User: The target is the toxin CcdB from Alphaproteobacteria: MAVFSVHRIRQTAQRVVVLQYPGLDTGPALMVAPLYPAEAKLELEVVTPRVEIGGEAFLVATHLMAAVHRGDLGAAETSLAAYEYPIAKAINRLFFGI

The starting binder is a nanobody: QVQLQESGGGLVQAGGSLRLSCAASGTINNIILMGWYRQAPGKERELVASILLGRIILYADSVKGRFTISRDNAKNTVYLQMNSLKPEDTAVYYCAVADLTLGKGIRFQAYWGQGTQVTVSS

Where do they meet?

Reply: The site is largely hydrophobic. It centres on the target's helical stretch from Glu84 to Phe96, bordered by residues such as Phe4, Met31, Met65 and Ile98. All three of the nanobody's CDR loops take part, as does its framework, and its Tyr37 and Ser50 hydrogen bond to the target's Asn92. Numbering is sequential along each chain, with no antibody scheme.

All structures and outcomes here are computed rather than measured, with each ranking reflecting how well the predicted interface rates. Each mutant is compared with the parent, the best design so far.

User: What happens on changing the binder's asparagine 30 to aspartate?

Reply: The mutant ranks far lower. Asn30, in CDR1, rests against the target's Leu24, while the aspartate version has no reliable predicted pose. The two side chains are similar in size, so the likely cost is a negative charge beside a nonpolar residue.

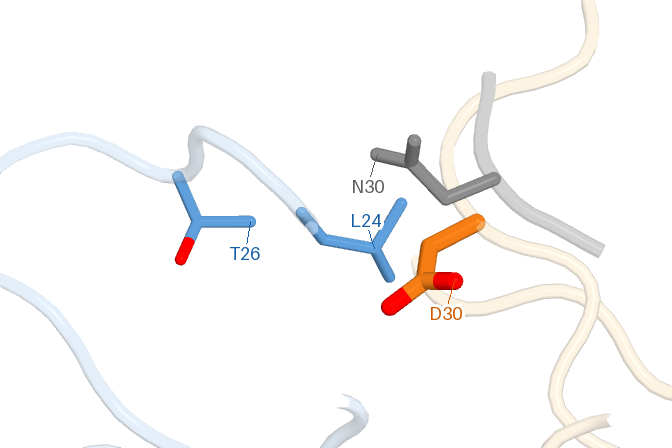
Asparagine 30 to aspartate near the target's Leu24 and Thr26, with the old side chain gray, the new one orange and target residues blue. Each close-up shows one of several predicted models, with close polar atoms joined by dashes; the text follows the consensus of the predictions, so the two can differ.

User: And alanine 98 to tryptophan, in CDR3?

Reply: This also ranks far lower. Ala98 touches the target's Phe95, and with tryptophan the binder cannot be placed with confidence. An aromatic neighbour might seem to invite another ring, but there is probably room for little more than a methyl group.

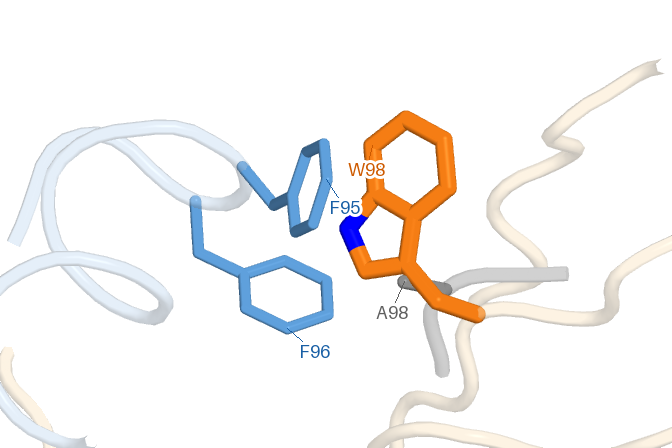
Alanine 98 to tryptophan, with the target's Phe95 and Phe96.

User: How does leucine 52 to phenylalanine fare?

Reply: It ranks higher and becomes the parent. In CDR2, Leu52 lies against the target's Ala88 and Ile91. Phenylalanine keeps both and reaches Ile87, although the binder's Leu53 loses touch with the target's Tyr21. The ring seems to cover more of the helix's nonpolar face.

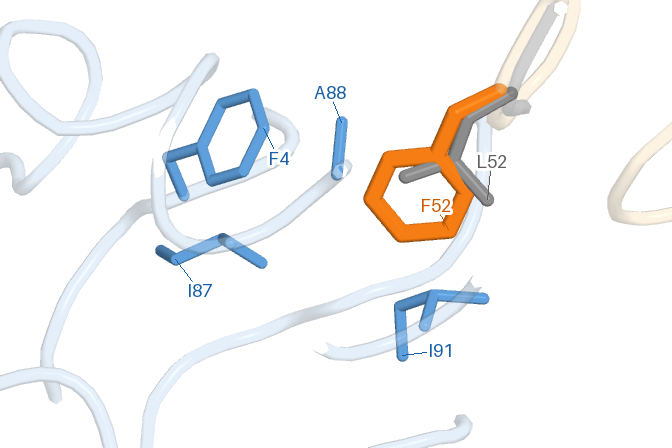
Leucine 52 to phenylalanine, with the target's Phe4, Ile87, Ala88 and Ile91.

User: What about serine 50 to glutamine?

Reply: The ranking falls far lower. Ser50, in CDR2, hydrogen bonds to the target's Asn92, and the mutant yields no dependable pose. Glutamine can form hydrogen bonds too, but it is probably too long for a partner this close.

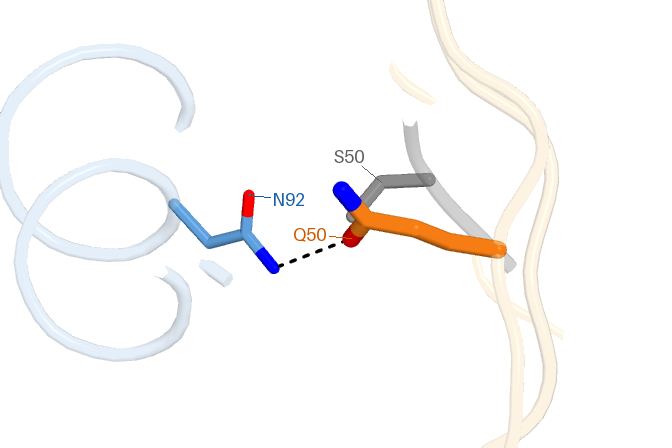
Serine 50 to glutamine, with the target's Asn92.

User: Suppose we change isoleucine 56 to arginine.

Reply: That mutant ranks far lower. Ile56, in CDR2, fits against the target's Phe4, Glu84 and Tyr85. Arginine could in principle pair with Glu84, but no trustworthy pose emerges to support that. A long, flexible, charged side chain may be unable to reproduce the fit.

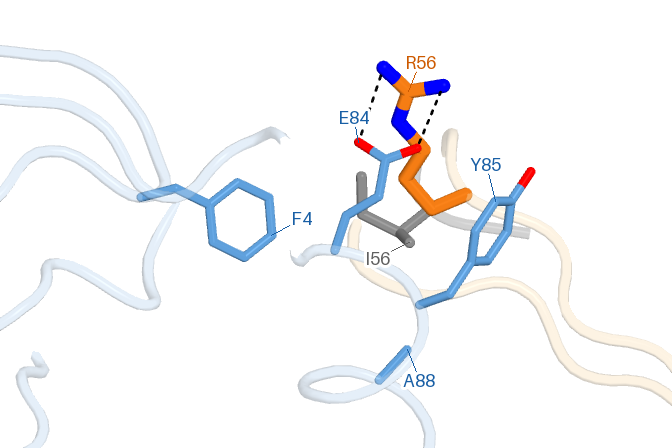
Isoleucine 56 to arginine, with the target's Phe4, Glu84, Tyr85 and Ala88.

User: And isoleucine 56 to leucine?

Reply: Far lower again. The pose becomes uncertain, so there are no new contacts to compare with the three that isoleucine makes. Leucine matches it in size and is also hydrophobic, which suggests that shape matters here, perhaps isoleucine's branching next to the backbone.

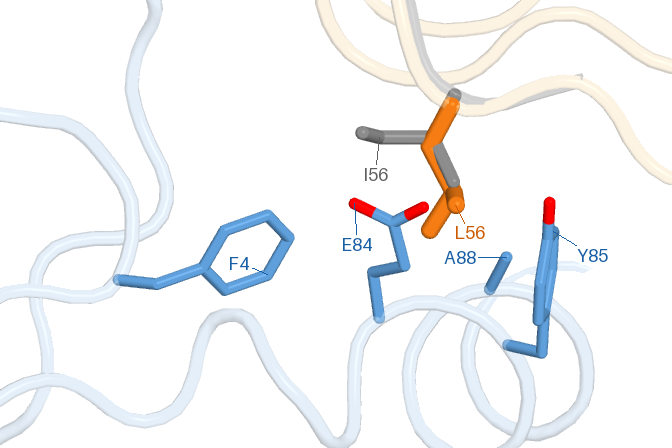
Isoleucine 56 to leucine, laid onto the parent's pose, with the target's Phe4, Glu84, Tyr85 and Ala88.

User: What does isoleucine 57 to methionine do?

Reply: It ranks about level with the parent, which keeps Ile57. Either side chain at this CDR2 position only grazes the target's Tyr85, so it probably contributes little to the interface.

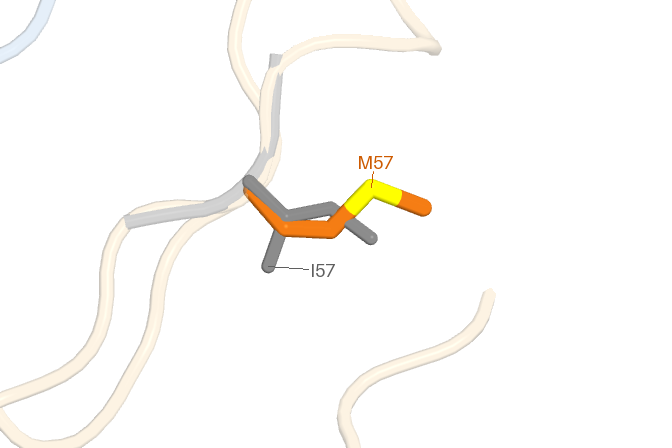
Isoleucine 57 to methionine, with no target residue near enough to draw.

User: How about leucine 53 to alanine?

Reply: This one ranks lower. In the parent, Leu53 extends from CDR2 to the target's Leu19 and Gln20, whereas the alanine mutant has no convincing placement. A methyl group is presumably too short to keep that packing.

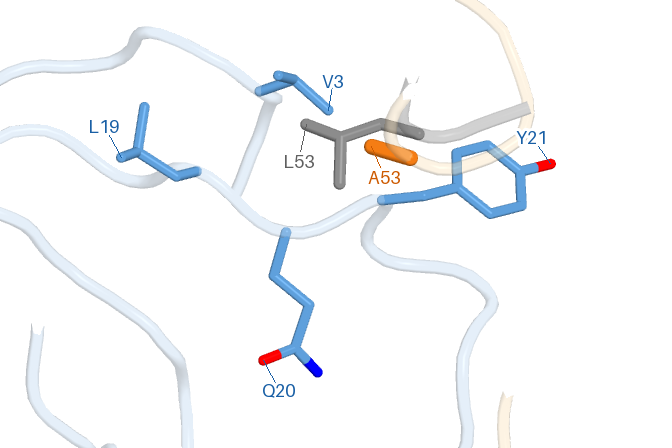
Leucine 53 to alanine, with the target's Val3, Leu19, Gln20 and Tyr21.

User: What comes of phenylalanine 108 to arginine?

Reply: The mutant ranks far higher and is the new parent. Phe108, in CDR3, contacts the target's Met31, Met65 and Phe95. Arginine keeps Phe95, gives up the methionines, adds Leu94 and hydrogen bonds to the backbone of His63. It plausibly suits the spot because its long stem can lie along nonpolar residues while its tip reaches a polar partner.

The rest of the loop adjusts too. The binder's Leu100 picks up the target's Met65 and Phe95, and its Ala98 picks up Phe96, while its Leu102 leaves Thr26. The hydrogen bond may therefore be only part of the gain.

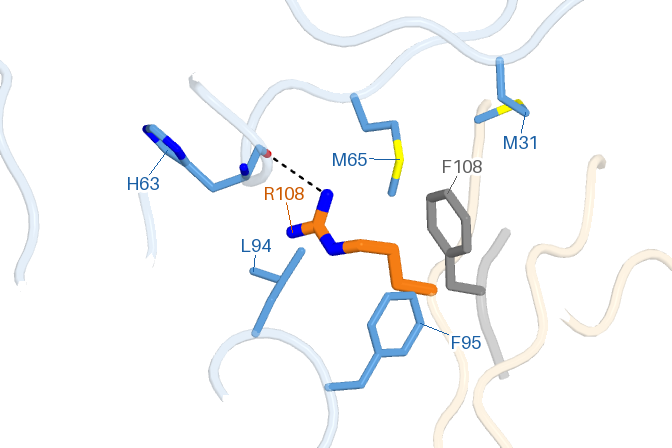
Phenylalanine 108 to arginine, with the target's Met31, His63, Met65, Leu94 and Phe95.

User: And alanine 96 to tryptophan?

Reply: It ranks far lower. Ala96, in CDR3, sits against the target's Phe96, and tryptophan leaves the pose unresolved. The binder's Leu33, Tyr37, Ala110 and Trp112 also surround that ring, so a bulky addition probably crowds it out.

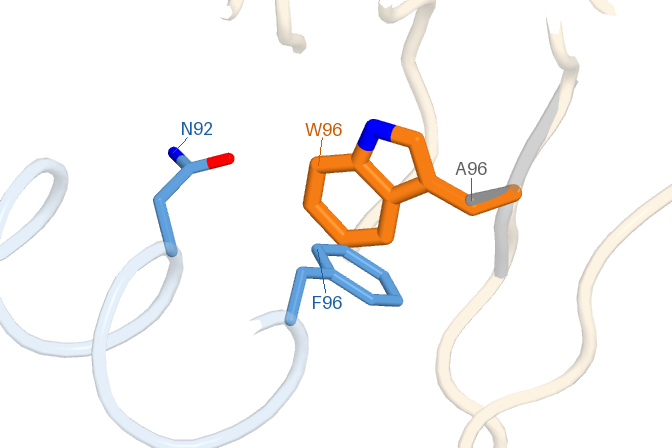
Alanine 96 to tryptophan, laid onto the parent's pose, with the target's Asn92 and Phe96.

User: What is the effect of leucine 33 to phenylalanine?

Reply: The design ranks far lower. Leu33, in CDR1, meets the target's Ile91, Asn92 and Phe96, but phenylalanine gives no firm pose. The same change helps at position 52, so the difference is likely space, with this central position already well filled.

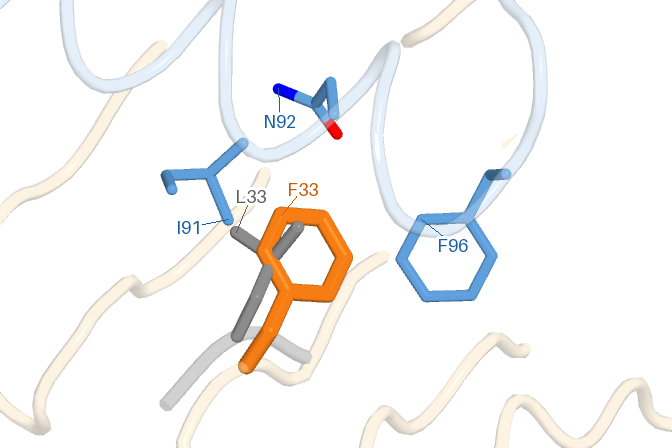
Leucine 33 to phenylalanine, with the target's Ile91, Asn92 and Phe96.

User: How does leucine 58 to asparagine compare?

Reply: It comes out far lower. Leu58, in CDR2, spans the target's Tyr85, Ala88 and Lys89, and asparagine retains only Tyr85. Bridging these adjacent helical turns appears to need leucine's nonpolar surface and shape.

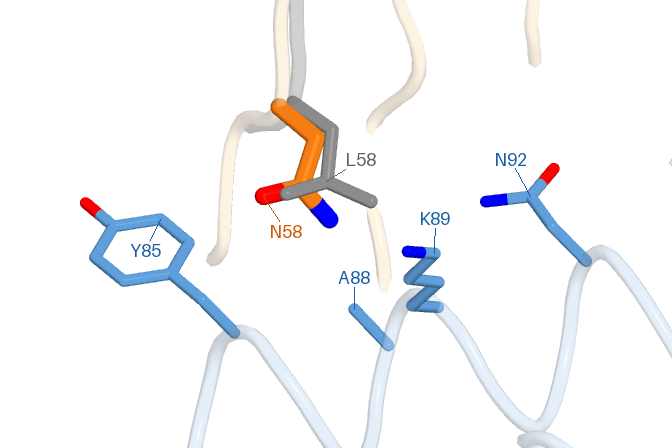
Leucine 58 to asparagine, with the target's Tyr85, Ala88, Lys89 and Asn92.

User: What about isoleucine 56 to tyrosine?

Reply: Tyrosine ranks far lower. It keeps the target's Phe4 and Glu84 but trades Tyr85 for Val3. Elsewhere, the binder's Leu53 and Leu102 gain contact with the target's Gln20 and Thr26 respectively, and its Leu100 loses Met65. These shifts alone do not explain so large a drop, but together with the arginine and leucine mutants, the result points to a need for isoleucine's shape.

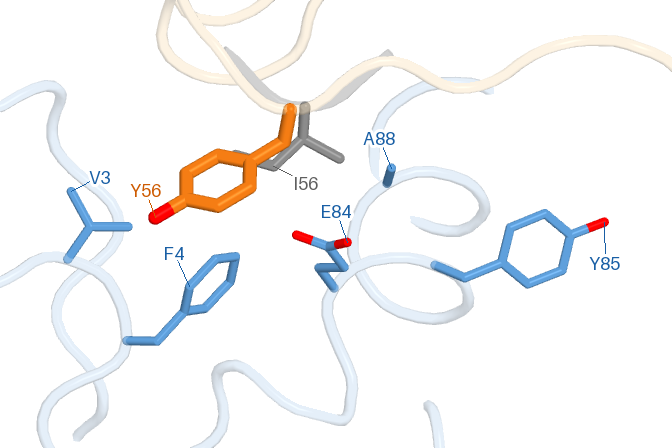
Isoleucine 56 to tyrosine, with the target's Val3, Phe4, Glu84, Tyr85 and Ala88.

User: And leucine 100 to valine?

Reply: This ranks higher and takes over as the parent. Leu100, in CDR3, touches the target's Met31, Met65 and Phe95, and valine keeps all but Met65, which the binder's Arg108 now contacts. The binder's Ile32 also gains the target's Met31 and its Ala110 gains Phe95, though its Ala98 loses Phe96. The shorter side chain may let its neighbours settle closer.

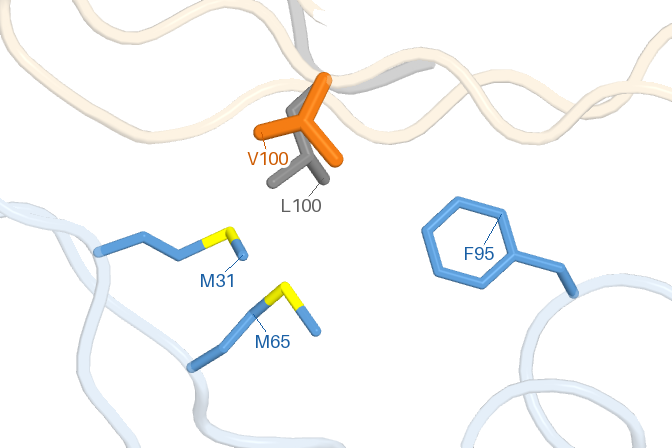
Leucine 100 to valine, with the target's Met31, Met65 and Phe95.

User: What happens with arginine 108 to glutamine?

Reply: The mutant ranks lower. Arg108 hydrogen bonds to the backbone of the target's His63 and lies along Met65, Leu94 and Phe95, whereas glutamine makes no consistent contact. Polarity alone seems insufficient, and arginine's reach, perhaps with its charge, is the likely advantage.

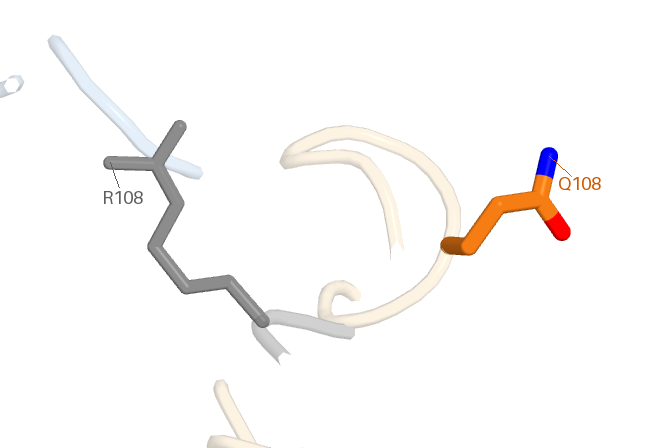
Arginine 108 to glutamine, with the parent laid onto the mutant's pose and no target residue near enough to draw.

User: And leucine 58 to phenylalanine?

Reply: It ranks far lower. Like asparagine, phenylalanine holds the target's Tyr85 but loses Ala88 and Lys89. The binder's Ile56 also loses the target's Tyr85, and its Ile32 loses Met31. Being hydrophobic is apparently not enough here, and the rigid ring may disturb the neighbouring fit.

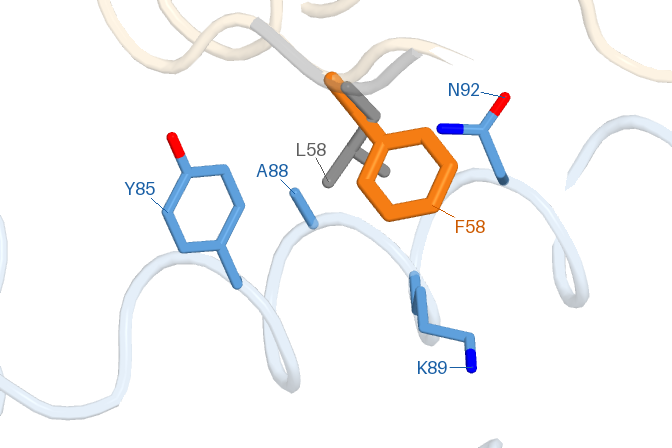
Leucine 58 to phenylalanine, with the target's Tyr85, Ala88, Lys89 and Asn92.

User: Which design is best overall?

Reply: The one combining leucine 52 to phenylalanine, phenylalanine 108 to arginine and leucine 100 to valine. It ranks far higher than the start, and its interface is predicted with confidence.

Its sequence is: QVQLQESGGGLVQAGGSLRLSCAASGTINNIILMGWYRQAPGKERELVASIFLGRIILYADSVKGRFTISRDNAKNTVYLQMNSLKPEDTAVYYCAVADVTLGKGIRRQAYWGQGTQVTVSS

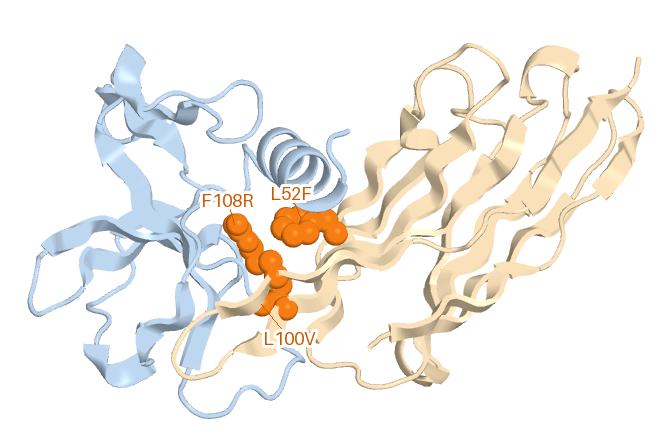
The whole final complex, with the target pale blue, the binder pale orange and the changed side chains as orange spheres.

User: What does this target want from a binder?

Reply: The predictions favor closely fitted nonpolar side chains with a few well-placed hydrogen bonds. Along the target's helix, that means an aromatic ring at binder position 52, isoleucine at 56 and leucine at 33 and 58, with Ser50 and the untested Tyr37 bonding to the target's Asn92. Around the target's Phe95 and Phe96, they favor compact residues, namely the binder's Ala96, Ala98 and Val100, plus arginine at 108 to reach the backbone of the target's His63.

Toward the edges, binder position 53 does better with leucine than alanine and position 30 with neutral asparagine than aspartate, while 57 tolerates methionine. The changes to avoid are added bulk at 33, 50, 96 or 98, a shorter polar residue at 108, and reshaping 56 or 58, where even hydrophobic replacements rank far lower.